The target is a DUF7674 domain-containing protein from Sphingobacterium.

Target sequence: MKKLNQYRAGLFMVLHYREIRSEIRPLMRKHNFAGVLQAIVNHLRTLREEGNIDKICRHIRFLGRIYARGNHYVKYILENLFIRSLRGLERTSTNTEWGTIQQHLPLMFLSIYAEQKKGHVII

Starting nanobody, numbered sequentially along the chain: QVQLQESGGGLVQAGGSLRLSCAVSGIISDDDNLYWYRQAPGKQRELVAIILARNFKYYADSAKGRFTISRDNTKNTVYLQMDNLKPEDTAVYYCNANIDGVQYWGQGTQVTVSS

Computed backbone of the complex, before any changes:
Amino acid sequence: MKKLNQYRAGLFMVLHYREIRSEIRPLMRKHNFAGVLQAIVNHLRTLREEGNIDKICRHIRFLGRIYARGNHYVKYILENLFIRSLRGLERTSTNTEWGTIQQHLPLMFLSIYAEQKKGHVII
Amino acid sequence: QVQLQESGGGLVQAGGSLRLSCAVSGIISDDDNLYWYRQAPGKQRELVAIILARNFKYYADSAKGRFTISRDNTKNTVYLQMDNLKPEDTAVYYCNANIDGVQYWGQGTQVTVSS
Repeated sequence: MKKLNQYRAGLFMVLHYREIRSEIRPLMRKHNFAGVLQAIVNHLRTLREEGNIDKICRHIRFLGRIYARGNHYVKYILENLFIRSLRGLERTSTNTEWGTIQQHLPLMFLSIYAEQKKGHVII
Repeated sequence: QVQLQESGGGLVQAGGSLRLSCAVSGIISDDDNLYWYRQAPGKQRELVAIILARNFKYYADSAKGRFTISRDNTKNTVYLQMDNLKPEDTAVYYCNANIDGVQYWGQGTQVTVSS
């Protein structure tokens, strides 16, 4: 099974994230996949502030699919930028909102997040 | 130093049930995260079930509604109850814990589901 590298994953992200496409494209041209993920994390925070839980959940499921197919580097960036950022989403959400978001996290994201909250390094 | 030992695997007919146990040689606290993985022949190891602090439980889609993870800290044991088993559940099942930043794996127990 051929895994997604950062270039292929980034192309899917450009297609998926229409609202920030103009920010993501230049980052992809510079081979800055970490910058792409940071832009996505910032966008999710904006959606959180707007109360747009449905969009957050759709984006989380998409990132779950990218993670499942991603190579080691794609997984590493998702773990260290996106999953680590879930603390902010949890902190700023009501219990009901967080419960809804949590239901859309893939099992693998939940396990990684749980270990990060305990300060454990996922290797 | 912690050691994990799985038991309870075996051969069972489709539709049947098995209860896996994972004996932990150290003390399990209520805030330790505990996991069950499985690996079918020719496939990558996959996460099946999680039990987190305060007994929050989460399952892979393939396991939801059929499998139940639990723990008994007085016996230092983690369980996986598997009901309505299917041939595609055939795999080696591993328990896993991350305790104080150290990963521990059992040696695994074979589950074989015949049609």

All structures and binding effects described here are computed, and none has been measured.

The first mutant, Asp31→Tyr/Tyr35→Asn, is expected to be a weaker binder than the starting nanobody, which remains the working design. Both positions lie in the binder's CDR1. Asp31 hydrogen-bonds through its backbone to target Lys118, while Tyr35 rests against target Ser111 and Glu115 and hydrogen-bonds to the latter. The mutant cannot be placed reliably, but asparagine may be too short to stand in for tyrosine.

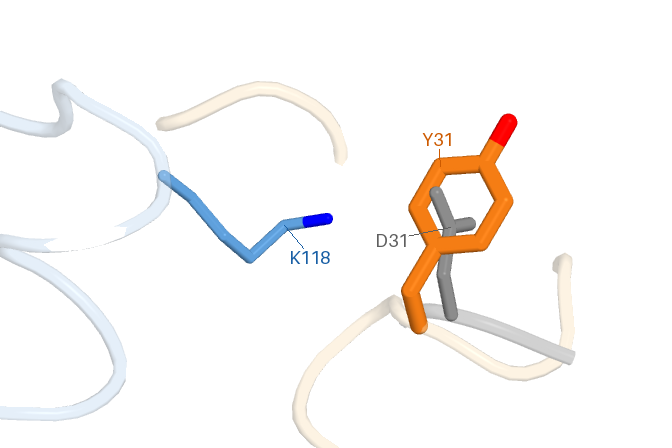
Asp31→Tyr near target Lys118, overlaid on the earlier pose, with the old side chain gray, the new one orange and target residues blue. Here and below, any dashes link polar atoms that lie close in one sampled model; the text goes by what most predictions agree on, which may be fewer bonds.

Tyr35→Ile/Gly101→Ser is disfavored by the calculation. Isoleucine cannot supply tyrosine's hydrogen bond to target Glu115, and serine may constrain CDR3 where the glycine backbone bonds to target His120. The binding geometry is uncertain, leaving either explanation open.

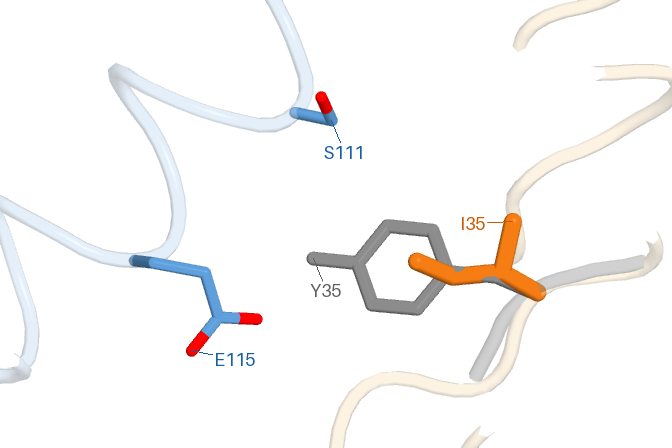
Tyr35→Ile, overlaid on the earlier pose, with target Ser111 and Glu115.

With Ile50→Val/Asn98→Arg/Gly101→Thr, predicted affinity decreases sharply. Ile50 in CDR2 lies against target Leu107 and Ser111, and Asn98 in CDR3 hydrogen-bonds to target Glu115 and His120. No dependable pose emerges. Arginine might seem a natural partner for glutamate, but it could be too long for this spot, and the other swaps may also contribute.

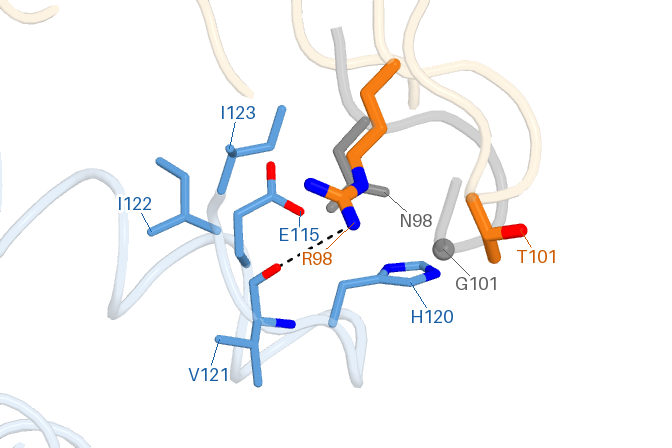
Asn98→Arg/Gly101→Thr with target Glu115, His120 and Val121 to Ile123.

Tyr35→Met/Tyr59→Val is predicted to destabilize the complex. The binder's Tyr59, in CDR2, only grazes target Leu107, so losing the ring and hydroxyl of Tyr35 seems the likelier cause, although the mutant's position on the target is unresolved.

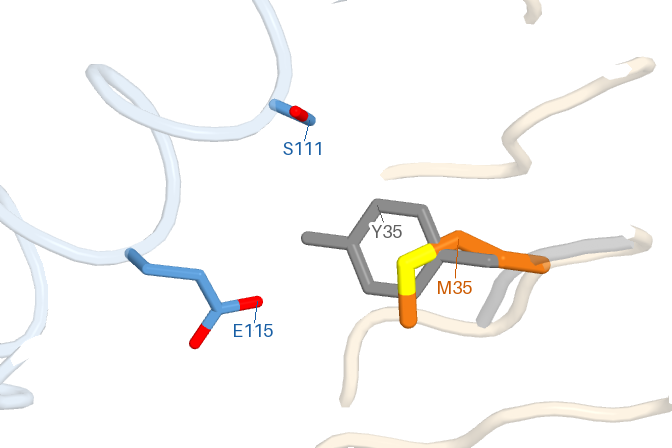
Tyr35→Met, overlaid on the earlier pose, beside target Ser111 and Glu115.

The CDR2 mutant Leu52→Phe/Tyr58→Ile is predicted to be harmful. Leu52 covers target Ala114, while Tyr58 leans on target Leu110 and hydrogen-bonds to target Gln102. Phenylalanine may crowd the first site, or isoleucine may cover too little of the second; the model is too uncertain to say.

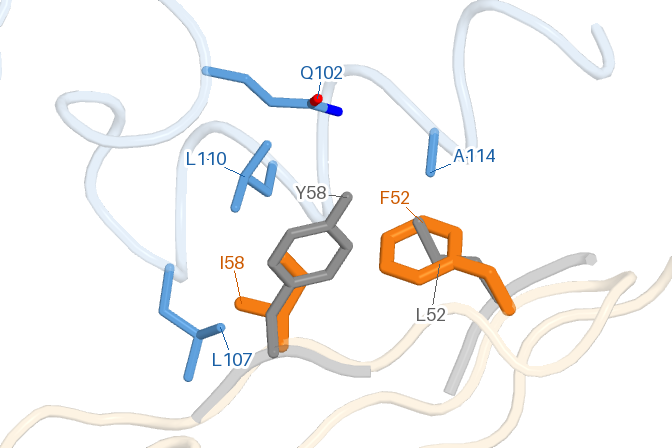
Leu52→Phe/Tyr58→Ile, overlaid on the earlier pose, with target Gln102, Leu107, Leu110 and Ala114.

Leu52→Ile/Asn98→His is expected to be a much weaker binder. The swap facing target Ala114 preserves size and hydrophobicity, so suspicion falls on the histidine ring, which may not fit where asparagine meets target Glu115 and His120. There is no trustworthy pose to confirm this.

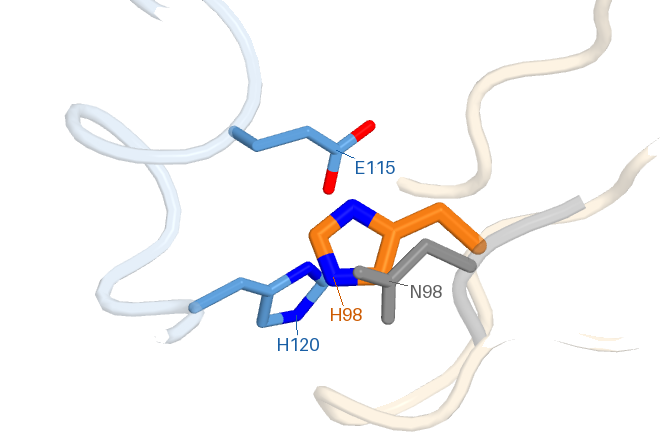
Asn98→His, overlaid on the earlier pose, near target Glu115 and His120.

The calculation strongly disfavors Asn33→Leu/Asn98→Arg. Both binder asparagines, in CDR1 and CDR3 respectively, hydrogen-bond to target Glu115. Leucine's side chain cannot do so, and arginine is far bulkier than the residue it replaces. The mutant has no well-defined placement, plausibly because the polar cluster around that glutamate is disturbed.

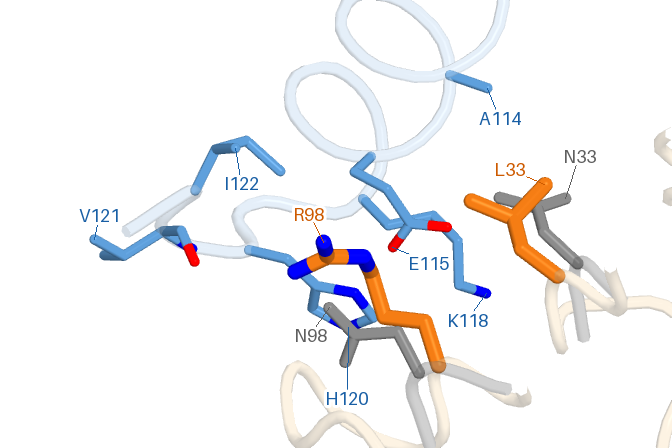
Asn33→Leu/Asn98→Arg with target Ala114, Glu115, Lys118 and His120 to Ile122.

For Tyr58→Phe/Gln103→Arg, predicted affinity increases, and this mutant becomes the working design. Phe58 gives up the hydrogen bond to target Gln102 but lies against both that residue and target Leu110, suggesting that the ring matters more than the hydroxyl. In CDR3, the binder's Gln103 has no consistent contact, whereas Arg103 brushes target Glu115 and brings a complementary charge. The binder's Tyr35 meanwhile loses its close fit against Glu115 but keeps the hydrogen bond. Neither swap can be credited alone.

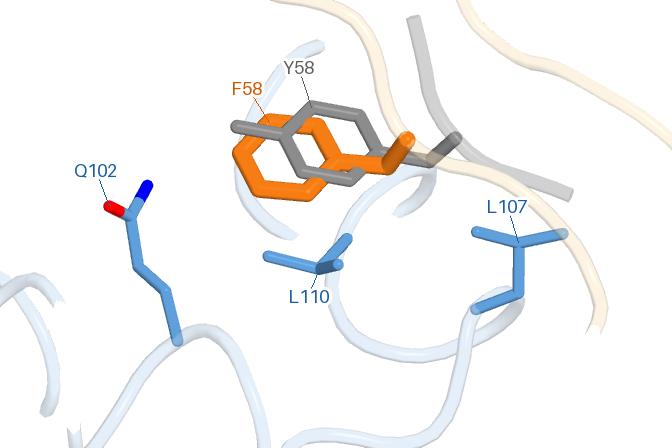
Tyr58→Phe beside target Gln102, Leu107 and Leu110.

Asn33→Gly/Asn98→Val is predicted to destabilize the complex severely. Neither replacement has a side chain that can hydrogen-bond to target Glu115. The pose is unreliable, but the result suggests that compact residues are not enough here without polar groups.

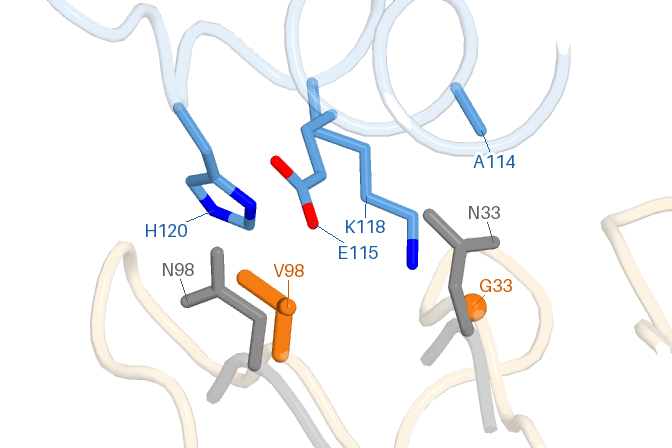
Asn33→Gly/Asn98→Val with target Ala114, Glu115, Lys118 and His120.

Asp31→Glu/Ile50→Leu is expected to be a weaker binder than the working design. Glu31 preserves the backbone hydrogen bond to target Lys118, while Leu50 keeps contact with target Leu107 but loses target Ser111. Isoleucine's branching near the backbone may suit this helical surface better, although a cost from the longer acid at 31 cannot be excluded.

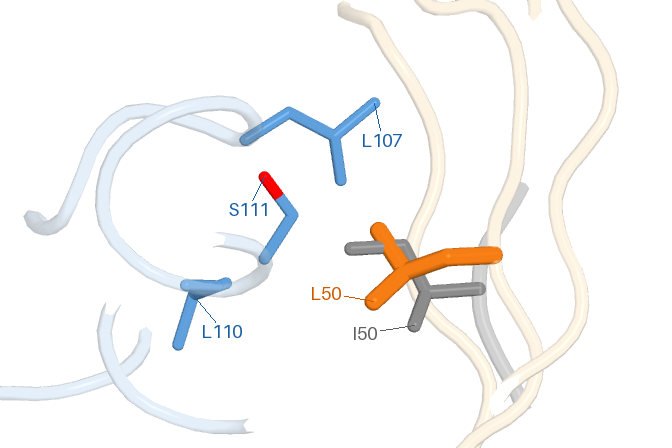
Ile50→Leu facing target Leu107, Leu110 and Ser111.

Phe56→Asn/Asn98→Ser is favored by the calculation and is carried forward. Position 56, in CDR2, makes no lasting target contact with either side chain. Ser98 no longer presses against target Glu115 and His120, but it keeps the hydrogen bond to Glu115 and adds a backbone-mediated one with target Lys118. A small polar residue appears to suit this site, though an indirect benefit from Asn56 remains possible.

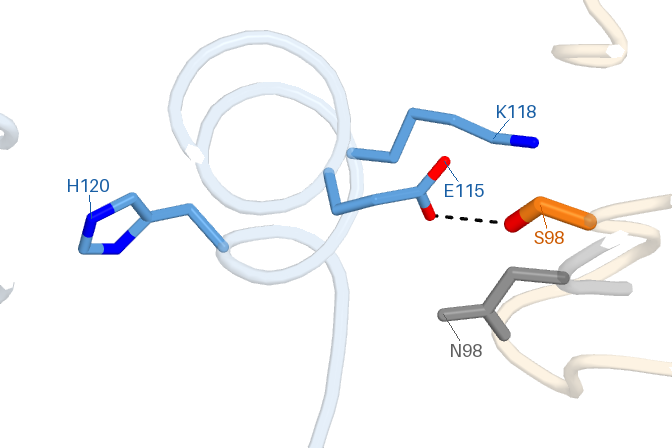
Asn98→Ser among target Glu115, Lys118 and His120.

Asn33→Arg/Tyr35→Leu is predicted to be very harmful. It replaces the CDR1 side chains that hydrogen-bond to target Glu115, and the resulting complex cannot be modelled with confidence. Leucine has no donor group, and arginine may be too long to reproduce asparagine's geometry despite its attractive charge.

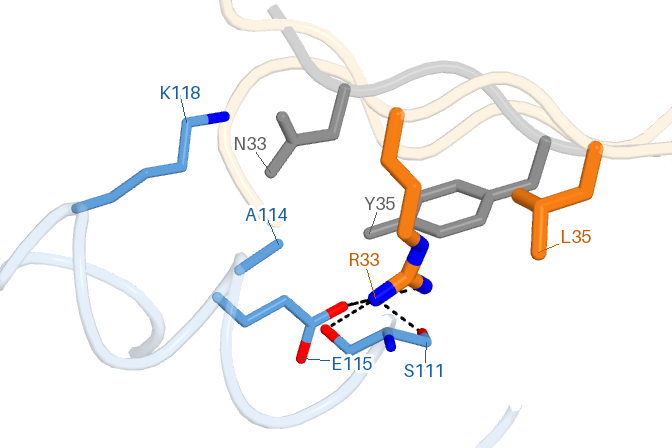
Asn33→Arg/Tyr35→Leu with target Ser111, Ala114, Glu115 and Lys118.

Leu52→Val/Ala53→Asp/Asp100→Arg is predicted to stabilize the complex and becomes the working design. Val52 still covers target Ala114. Next to it in CDR2, Asp53 forms a salt bridge with target Lys117, where alanine had no stable contact. In CDR3, Arg100 lightly touches target His120, whereas aspartate lightly touched target Lys118.

Other contacts shift as well. The binder's Ile50 trades target Ser111 for Leu110, and its Ser98 and Gly101 gain hydrogen bonds to target His120, the latter through the backbone. Target Lys118 loses its salt bridge with binder Asp32 and its bond with Ser98. The new charge pair is a plausible source of the gain, but the swaps are not tested separately.

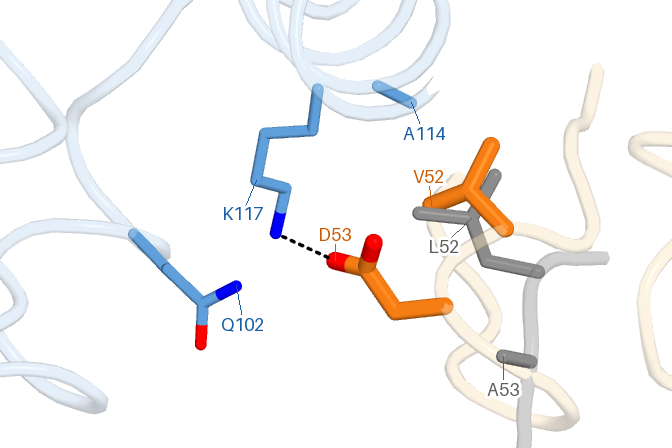
Leu52→Val/Ala53→Asp with target Gln102, Ala114 and Lys117.

Predicted affinity decreases steeply with Tyr35→Gly/Asp53→Ser. Glycine removes the side chain that reaches target Ser111 and Glu115, and uncharged serine cannot form the salt bridge with target Lys117. Either loss could explain why the mutant finds no convincing pose.

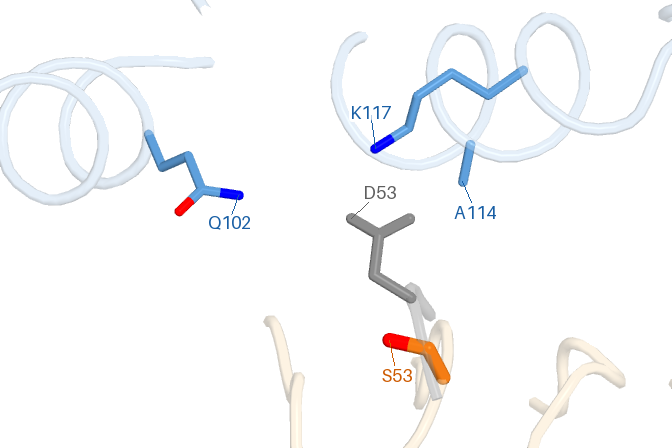
Asp53→Ser, overlaid on the earlier pose, near target Gln102, Ala114 and Lys117.

Asn33→Leu/Phe58→Asn/Arg103→Leu is heavily disfavored by the calculation. The swaps remove a hydrogen-bond donor to target Glu115, the ring covering target Gln102 and Leu110, and an arginine that in the working design rests against target Glu115 and Ile123. With all three loops altered and the placement in doubt, no single cause can be identified.

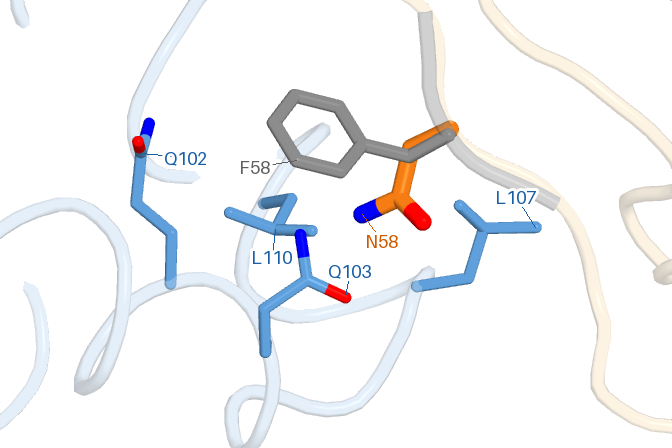
Phe58→Asn, overlaid on the earlier pose, with target Gln102, Gln103, Leu107 and Leu110.

Asp31→Glu/Tyr35→Ile is expected to be a far weaker binder. Glu31 again keeps the backbone bond to target Lys118. Ile35, however, only skims target Ser111 and makes no hydrogen bond to target Glu115, and the binder's Ser98 loses its bond to target His120. This points to tyrosine's reach and hydroxyl as important, in keeping with every other replacement at 35, although each comes with another swap.

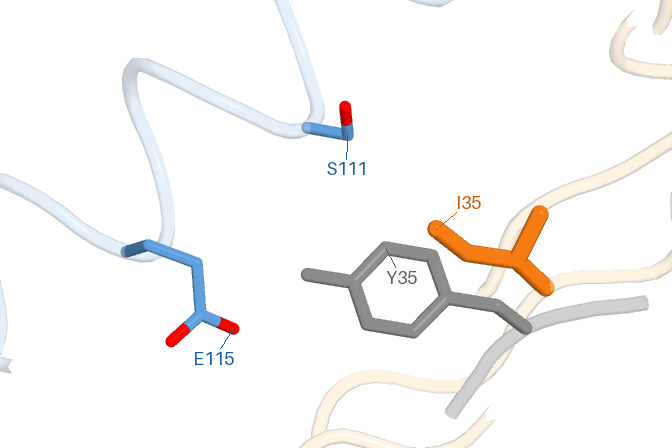
Tyr35→Ile opposite target Ser111 and Glu115.

The best design overall carries Leu52→Val/Ala53→Asp/Phe56→Asn/Tyr58→Phe/Asn98→Ser/Asp100→Arg/Gln103→Arg. It is expected to be a much stronger binder than the starting nanobody, and its interface is modelled with confidence.

Final sequence: QVQLQESGGGLVQAGGSLRLSCAVSGIISDDDNLYWYRQAPGKQRELVAIIVDRNNKFYADSAKGRFTISRDNTKNTVYLQMDNLKPEDTAVYYCNASIRGVRYWGQGTQVTVSS

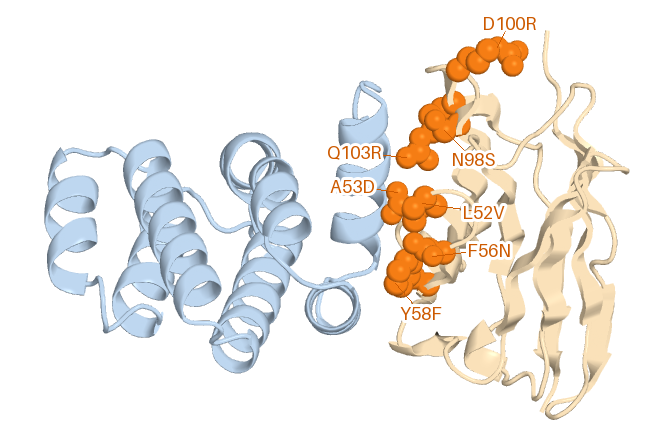
The whole final complex, with the target pale blue, the binder pale orange and side chains that differ from the start shown as orange spheres.

The predictions favor a binder that surrounds target Glu115 with hydrogen-bond donors of suitable length: asparagine at 33, tyrosine at 35 and a small polar residue, preferably serine, at 98. Ser98 and the backbone of Gly101 also engage target His120, while Arg103 lies against target Glu115 and Ile123. The target's Lys117 is met by aspartate at binder position 53, and its Lys118 by a backbone bond at 31.

Along the rest of the target helix, the predictions favor hydrophobic cover: framework Leu47 against Leu107, isoleucine at 50 against Leu107 and Leu110, valine at 52 over Ala114, and an aromatic ring at 58 against Gln102 and Leu110. They argue against replacing Asn33, Tyr35 or Gly101, placing bulky or nonpolar residues at 98, and removing the ring at 58 or the charge at 53. Because every mutant combines swaps, these preferences are inferences from recurring patterns and modelled contacts.